The target was a cation transporter from a Candidatus Woesearchaeota archaeon, or possibly one domain of it.

Target sequence: MKKVNIKIKGMHCPSCEILIQDILEETEGVKKAKVSLKTNSAEIEFDEKEVQLDYLKSLIRQEGYKIE

Starting antibody Fv, numbered sequentially along each chain: VH: EVQLVESGAEVKKPGASVKVSCKASGYDFTSKSIHWVRQAPGQRLEWMGWIYPDDGRTKYSQKFQDRVTITRDTSASTAYMELSSLRSEDTAIYYCARFSRGYSPSSGGGGSSYTSYWGQGTLVTVSS VL: QSALTQPASVSGSPGQSITISCTGTSSEVRLSVYISWFQQHPGKAPKLMLYDAYNRASGVSSRFSGSKSGNTASLTISGLQAEDEADYYCSSLNAILGRVFGGGTKLTVL

A model of the two together, with the target as the first chain:
Amino acid sequence: MKKVNIKIKGMHCPSCEILIQDILEETEGVKKAKVSLKTNSAEIEFDEKEVQLDYLKSLIRQEGYKIE
Amino acid sequence: EVQLVESGAEVKKPGASVKVSCKASGYDFTSKSIHWVRQAPGQRLEWMGWIYPDDGRTKYSQKFQDRVTITRDTSASTAYMELSSLRSEDTAIYYCARFSRGYSPSSGGGGSSYTSYWGQGTLVTVSS
Amino acid sequence: QSALTQPASVSGSPGQSITISCTGTSSEVRLSVYISWFQQHPGKAPKLMLYDAYNRASGVSSRFSGSKSGNTASLTISGLQAEDEADYYCSSLNAILGRVFGGGTKLTVL
């Protein structure tokens, strides 16, 4: 089980936090996701044996957000 | 294999309540939300709400929020949906469902997946 | 009312292609790329056909394809077959409303 914090740019709508959080938490291997507009970040707890961080980032990028 | 098994059909009178169960197996019950979706005869699917079994948090549809309660028993791997103050228009099939995304690196670059698992449906008939 | 609008019905002949649309209904409900399409035959639970607007679910024929342009997603079925006759629902995650389903489209194969 791994815990990371990643930066997300382009979250400007009030619903972006909840949408991204819901998408991440639907993913097998993700235990919790907390997404914040105020910090422009996502804190993700996941099992790296079941899912890779690059895939989780791709889900976010798919909606047009940028990750640093 | 992931399975969702619901309780049997129910017949209720107007004004009563119904509680439908959904027993999950084949995965870590606490790790993913259980959704409740109903469908009246000849009507569209209507989302009622979800529960996240790990901490019990819920989200309810505005249409149902005053009458629906979704709970779980983690020791029994079971979610419950209770609908109160039943009316004839509540006659419907009630489904529990789980939606899940996956990715396997061994599947190559297009290895993403998304699956839905549905209970068999519980017919609730409300008649006087 | 539904936040997602679909035509009530569409029809086609065997071998033809048909398209079913799904449109967000308000300025506050922007259709995200996270759109799923479900097929439902009478008396059965829905079956996932497409997800994330473009991707086929496992075991789904390549005759089924999806697209999204602006606030409209589409399901296209090519080479229409009798077994494709069913109800089709689009579904989206919405931060406020939860999981939203369109009103459904009855596909008739003539």

All structures and binding outcomes here were computed predictions, not measurements.

## Step 1: Heavy-chain 102, light-chain 32 and 33

Heavy-chain G102S with light-chain S32T/V33Y ranked about level with the starting design, which remained the current lead. Heavy-chain S102 packed against target E28, and light-chain T32 against target E63. Light-chain Y33 kept the valine's backbone hydrogen bond to E63 but no longer packed against it, and light-chain D52 lost its hydrogen bond to target Q62. Gains and losses may have cancelled.

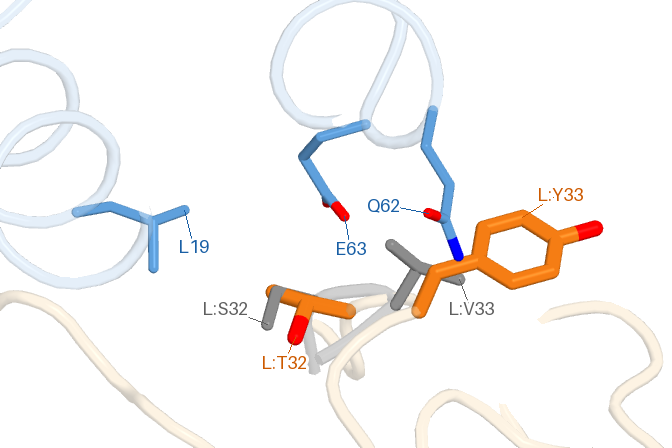
Light-chain V33Y and S32T near target L19, Q62 and E63, with old side chains in gray, new ones in orange and target residues in blue. Dashes in these pictures mark polar contacts in a single prediction; the text goes by what most predictions agree on, which may be fewer bonds.

## Step 2: Light-chain 33

Light-chain V33N ranked higher and became the current lead. In CDR-L1, the valine had packed against target Q62 and E63, whereas asparagine hydrogen-bonded to E63 and the backbone of Q62. An amide plausibly suited this polar helix surface better. Heavy-chain D55 also gained a salt bridge with target K32, although heavy-chain R101 lost its bridge to target E26.

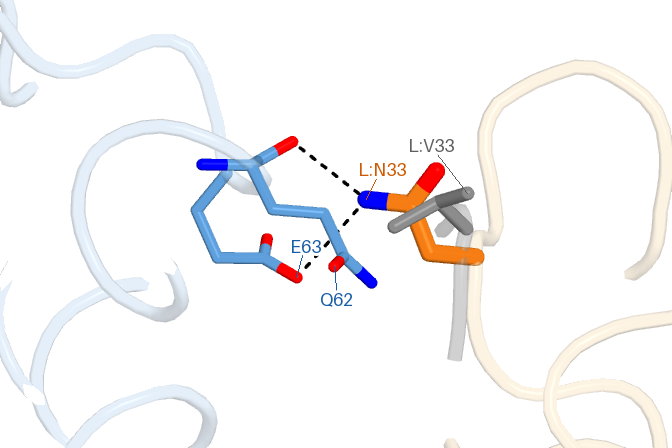
Light-chain V33N with target Q62 and E63.

## Step 3: Heavy-chain 102, light-chain 33 and 93

Heavy-chain G102R with light-chain N33R/L93R ranked higher, and all three were carried forward. Heavy-chain R102 packed against target E28, replacing the glycine's backbone hydrogen bond to target Y55. Light-chain R33 kept the bond to the target Q62 backbone and added packing there. In CDR-L3, R93 traded the leucine's packing on target L19 for a salt bridge with target E26, which heavy-chain R101 also bridged again. Positive charge probably complemented this acidic face, but no single arginine could be credited.

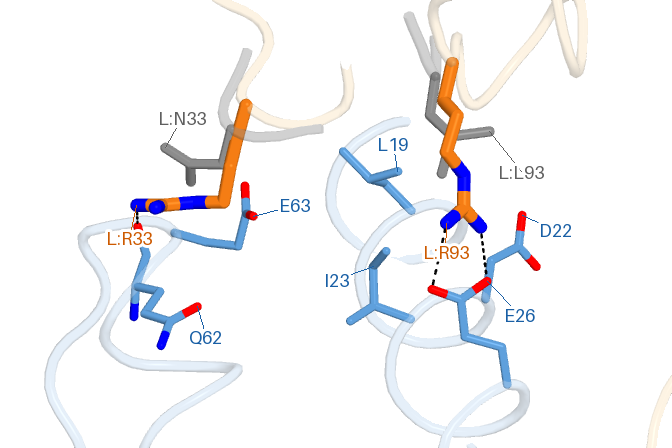
Light-chain L93R and N33R with target L19, D22, I23, E26, Q62 and E63.

## Step 4: Heavy-chain 52

Heavy-chain Y52Q ranked lower than the current lead. This CDR-H2 tyrosine had hydrogen-bonded to the backbone of target K31, and glutamine bonded to target E25 instead. New contacts appeared nearby, but hydrogen bonds were lost from heavy-chain K32 to the target E25 backbone, heavy-chain S112 to target Y55, and light-chain R33 to the target Q62 backbone. The cost may have come from this wider rearrangement.

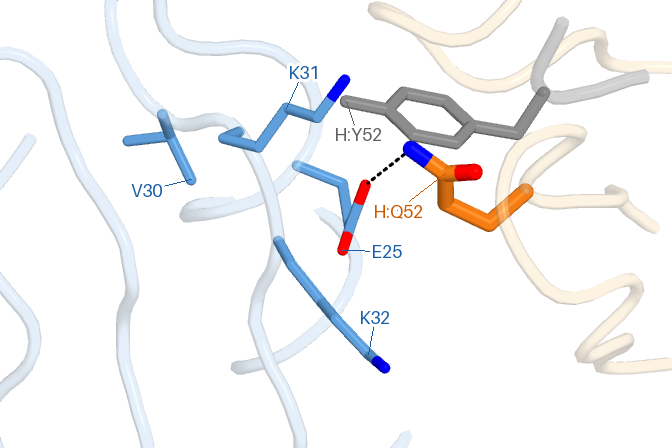
Heavy-chain Y52Q with target E25, V30, K31 and K32.

## Step 5: Heavy-chain 33 and 52, light-chain 28 and 31

Heavy-chain S33A/Y52Q with light-chain E28D/L31A ranked higher, giving a new current lead. Heavy-chain Q52 again hydrogen-bonded to target E25, while the other three positions had no stable target contact before or after. Since Y52Q alone had ranked lower, its companions evidently mattered, perhaps by shaping the loops. The contacts did not reveal how.

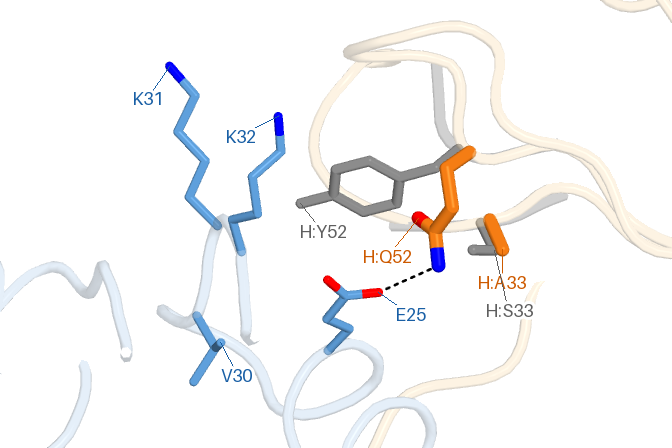
Heavy-chain Y52Q and S33A with target E25, V30, K31 and K32.

## Step 6: Heavy-chain 52 and 104, light-chain 34

Heavy-chain Q52D/S104R with light-chain Y34P ranked lower. Heavy-chain D52 bonded to target Q21 and K32 but brought a negative charge close to target E25, which lost its salt bridge with heavy-chain R57. In CDR-L1, P34 packed against target Q62 and E63, giving up the tyrosine's packing on target L19 and I23 and its hydrogen bond to E63. Either the repulsion or the missing ring could have hurt. Heavy-chain 104 made no lasting contact as either residue.

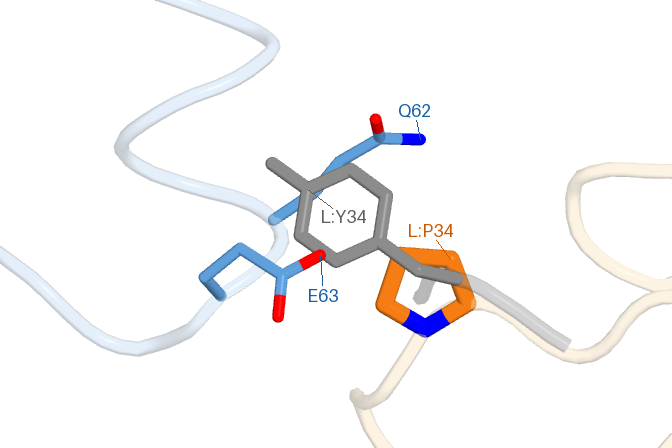
Light-chain Y34P with target Q62 and E63, the old binder overlaid on the new pose.

## Step 7: Heavy-chain 99

Heavy-chain F99Y left the ranking essentially unchanged and was not kept. Both rings only grazed target E26 from CDR-H3, so the added hydroxyl apparently had little to offer. Elsewhere, light-chain R93 gained packing on target I23, while light-chain R33 lost the salt bridge to target E63 that it made in the current lead.

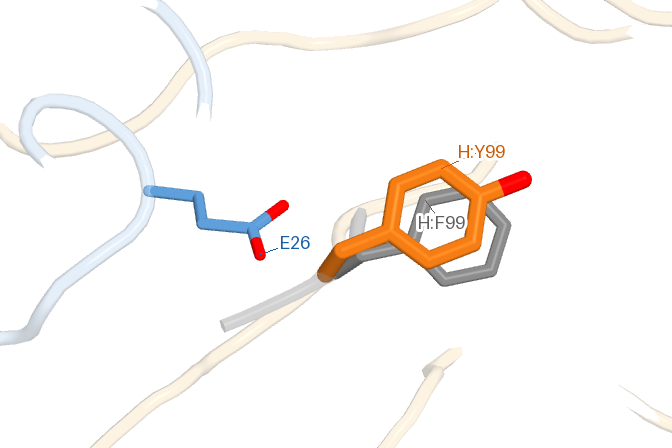
Heavy-chain F99Y with target E26.

## Step 8: Heavy-chain 101 and 103, light-chain 33

Heavy-chain R101Y/Y103N with light-chain R33Y ranked far lower. In CDR-H3, R101 had paired backbone to backbone with target E26 and E28, but Y101 held only E26. Heavy-chain N103 hardly reached target Y55, against which the tyrosine had packed. Light-chain Y33 kept none of the arginine's bonds to target Q62 and E63. Weakening several sites while removing positive charge probably explained the size of the drop.

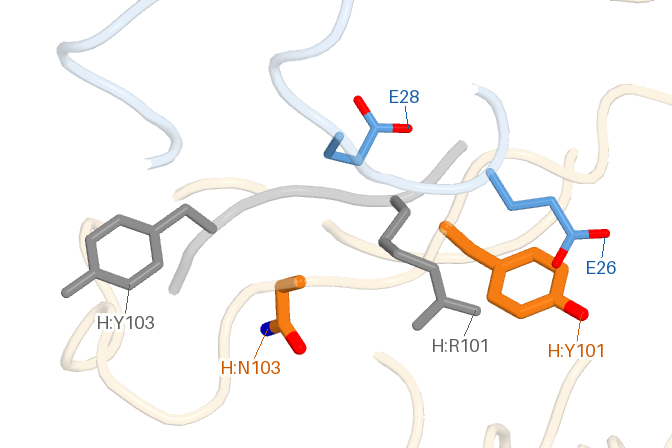
Heavy-chain R101Y and Y103N with target E26 and E28, the old binder overlaid on the new pose.

## Step 9: Heavy-chain 55, light-chain 33 and 34

With heavy-chain D55S and light-chain R33Y/Y34G, the design ranked far lower. Heavy-chain S55 lost the salt bridge to target K32. Light-chain Y33 packed against target L59, Q62 and E63 and hydrogen-bonded to Q62, but could not replace the arginine's salt bridge. Light-chain G34, lacking a side chain, made no steady contact. The new ring at 33 seemingly could not offset these combined losses.

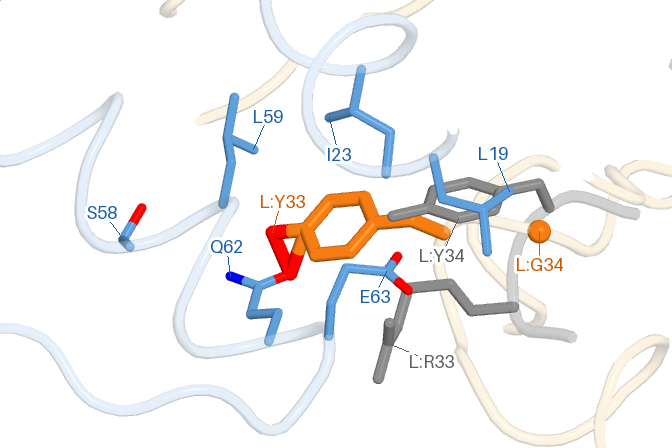
Light-chain R33Y and Y34G with target L19, I23, S58, L59, Q62 and E63.

## Step 10: Heavy-chain 101

The single substitution heavy-chain R101Q ranked lower. Glutamine preserved the backbone pairing with target E26 and E28, and even added a hydrogen bond and packing at target T27. These contacts therefore did not explain the decline. Arginine's positive charge may have helped near the glutamates even without a steady salt bridge.

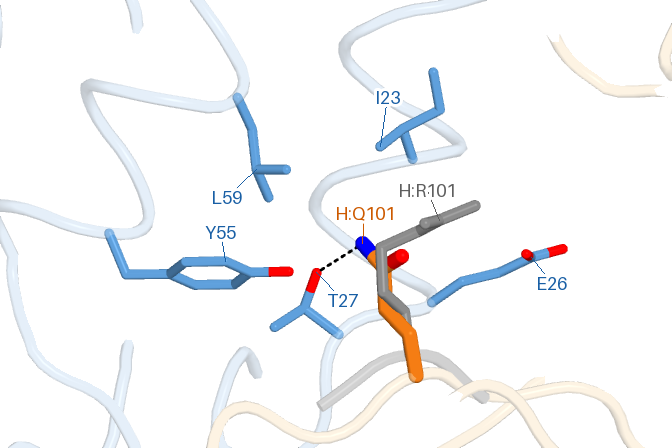
Heavy-chain R101Q with target I23, E26, T27, Y55 and L59.

## Step 11: Heavy-chain 55, 100, 102 and 103

Heavy-chain D55P/S100T/R102Y/Y103L ranked below the current lead. In CDR-H3, T100 kept the serine's hydrogen bond to target E28 and added one to the target E26 backbone. Y102 still packed against E28, and L103 against target Y55. The clearest loss was the salt bridge from heavy-chain D55 to target K32, although removing a positive charge beside E28 may also have counted.

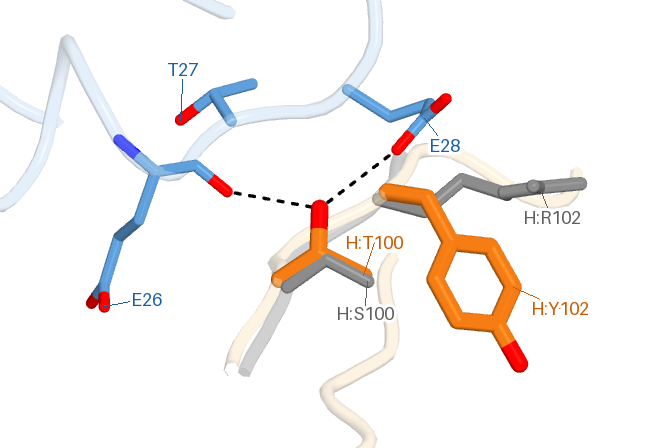
Heavy-chain S100T and R102Y with target E26, T27 and E28.

## Step 12: Light-chain 34

Light-chain Y34F, which removed only a hydroxyl, ranked lower. Phenylalanine packed against target I23, L59, Q62 and E63, but lost the contact with L19 and the hydrogen bond to E63. Neighboring light-chain R33 lost its salt bridge to E63 too. Tyrosine probably suited this site because its ring covered hydrophobic residues while its hydroxyl engaged the adjacent carboxylate.

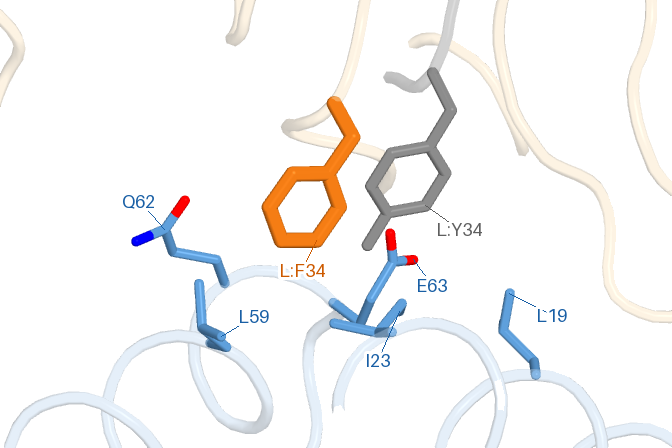
Light-chain Y34F with target L19, I23, L59, Q62 and E63.

## Step 13: Heavy-chain 114

Heavy-chain Y114R ranked far lower. The CDR-H3 tyrosine had packed against target E26, whereas arginine merely brushed target E28 and formed no salt bridge. Heavy-chain K32 also stopped packing against target T27. The ring may have supported the loop's shape, and positive charge was evidently not useful everywhere on this acidic face.

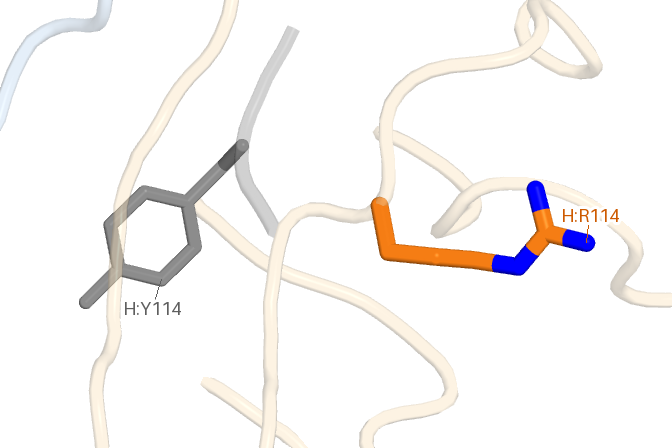
Heavy-chain Y114R, with the old binder overlaid on the new pose and no target residue near enough to draw.

## Step 14: Heavy-chain 55 and 98, light-chain 34

Heavy-chain D55N/R98D with light-chain Y34N ranked far below the current lead. The heavy-chain substitutions removed the salt bridges to target K32 and E28, respectively, and light-chain N34 only skimmed target I23. In CDR-H1, heavy-chain K32 also lost its hydrogen bonds to the backbone of target E25 and T27. Reversing the charge that faced E28 was probably costly, but its share could not be separated.

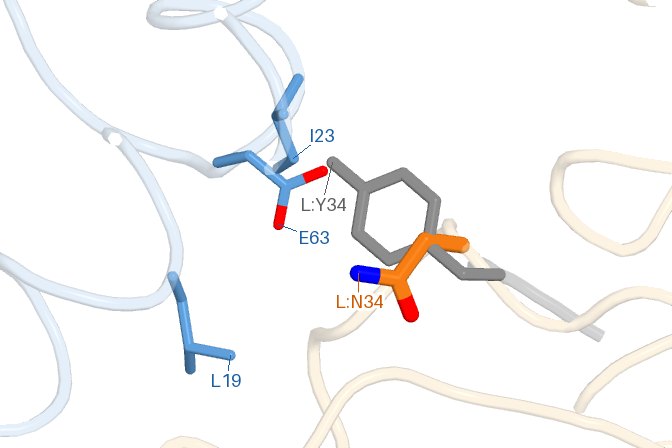
Light-chain Y34N with target L19, I23 and E63.

## Step 15: Heavy-chain 57

On its own, heavy-chain R57N ranked far lower. The CDR-H2 arginine had formed a salt bridge with target E25, while the shorter, neutral asparagine made only a glancing contact with target Q21. A new bridge from light-chain R93 to target D22 did not compensate. This suggested that a long, positive side chain reaching E25 was a major anchor.

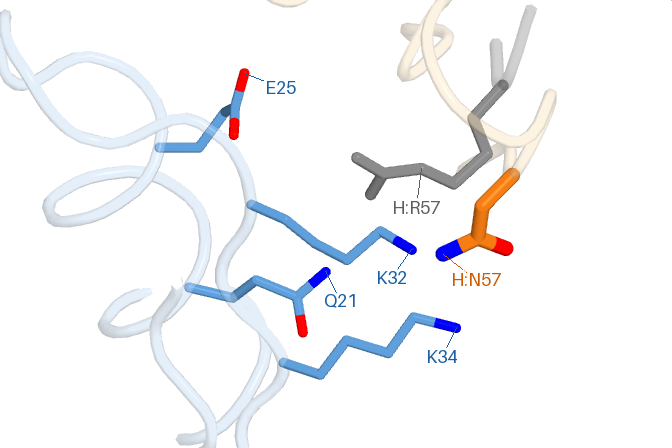
Heavy-chain R57N with target Q21, E25, K32 and K34.

## Step 16: Heavy-chain 101, light-chain 93 and 96

Heavy-chain R101K with light-chain R93N/I96L also ranked far lower. Heavy-chain K101 retained the positive charge and the backbone pairing with target E26 and E28. Light-chain N93 lost the salt bridge to E26, and L96 lost only a marginal contact with target S15. The missing bridge was the most visible cause, though lysine may also have been an imperfect replacement for arginine.

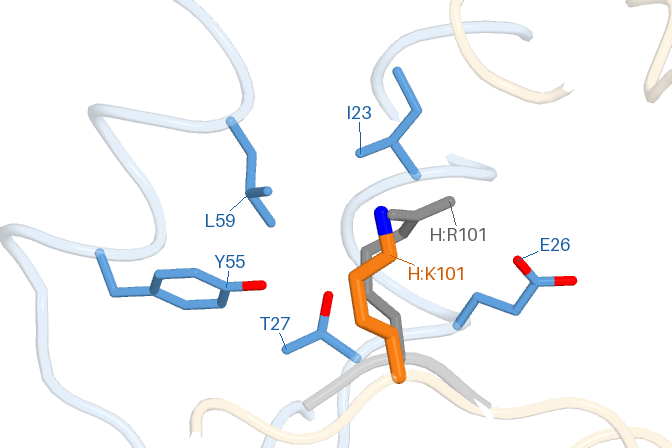
Heavy-chain R101K with target I23, E26, T27, Y55 and L59.

## Step 17: Heavy-chain 111 and 116, light-chain 33

The combination of heavy-chain G111T/S116A and light-chain R33E ranked lower. Heavy-chain T111 gained a hydrogen bond and packing at target Y55, and position 116 stayed out of steady contact. Light-chain E33 scarcely met target Q62 and E63, where arginine had been well anchored. Placing a carboxylate near E63 probably outweighed the threonine's gains.

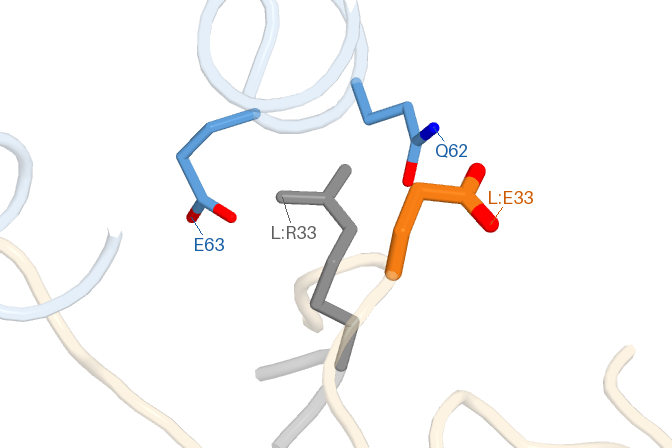
Light-chain R33E with target Q62 and E63.

## Step 18: Heavy-chain 98, 100 and 112

Heavy-chain R98G/S100G/S112D ranked far lower. The glycines removed R98's salt bridge and S100's hydrogen bond to target E28. Heavy-chain K32 formed a bridge to E28 instead, but lost its bonds to the backbone of target E25 and T27. Heavy-chain D112 kept the hydrogen bond to target Y55 and added packing, so the disrupted network around E28 was the likelier cause.

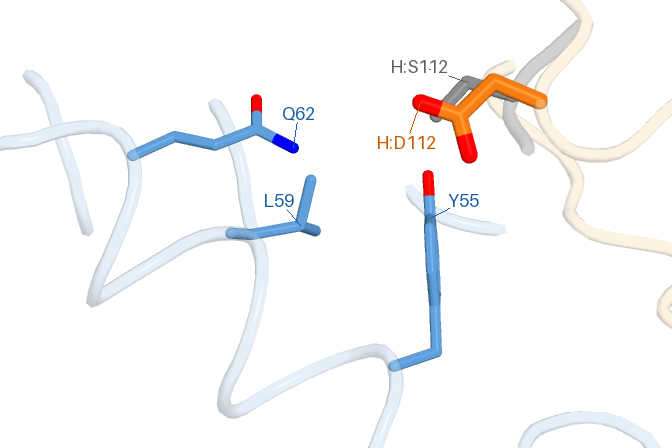
Heavy-chain S112D with target Y55, L59 and Q62.

## The resulting design

The best design was the lead from step 5, carrying heavy-chain S33A/Y52Q/G102R and light-chain E28D/L31A/V33R/L93R relative to the start. It ranked far higher than the starting design, and its interface was predicted with confidence.

Final sequence: VH: EVQLVESGAEVKKPGASVKVSCKASGYDFTSKAIHWVRQAPGQRLEWMGWIQPDDGRTKYSQKFQDRVTITRDTSASTAYMELSSLRSEDTAIYYCARFSRRYSPSSGGGGSSYTSYWGQGTLVTVSS VL: QSALTQPASVSGSPGQSITISCTGTSSDVRASRYISWFQQHPGKAPKLMLYDAYNRASGVSSRFSGSKSGNTASLTISGLQAEDEADYYCSSRNAILGRVFGGGTKLTVL

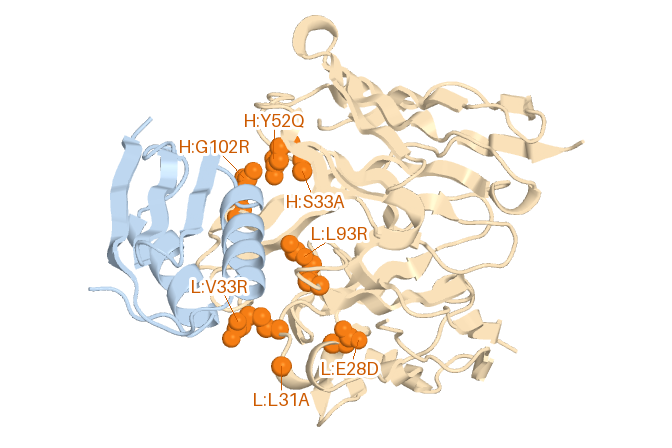
The whole final complex, with the target in pale blue, the binder in pale orange and side chains that differ from the start as orange spheres.

## What this target wants from a binder

The predictions favored arginines placed to meet the target's glutamates: heavy-chain R57 at E25, heavy-chain R98 at E28, light-chain R93 and R99 at E26, and light-chain R33 at E63. R57 had the clearest individual support. Heavy-chain D55 supplied the opposite charge for target K32.

Around target E25 to V30, the favored designs also engaged the backbone through heavy-chain K32 and R101, with arginine preferred over glutamine at 101. Heavy-chain S100 offered a small hydroxyl side chain to target E28, and R102 packed beside it. Heavy-chain Q52 bonded to target E25 but was favored only with its accompanying substitutions.

Tyrosine was preferred at light-chain 34, covering target L19 and I23 while bonding to E63, and at heavy-chain 114, against target E26. Heavy-chain Y103 and S112 held target Y55, though neither was tested alone.

The predictions disfavored neutralizing the salt-bridging residues, putting acidic side chains near target E25, E28 or E63, and replacing light-chain Y34 or heavy-chain Y114. Extra contacts rarely compensated for a lost charge pair, and added positive charge was no substitute for a well-placed ring.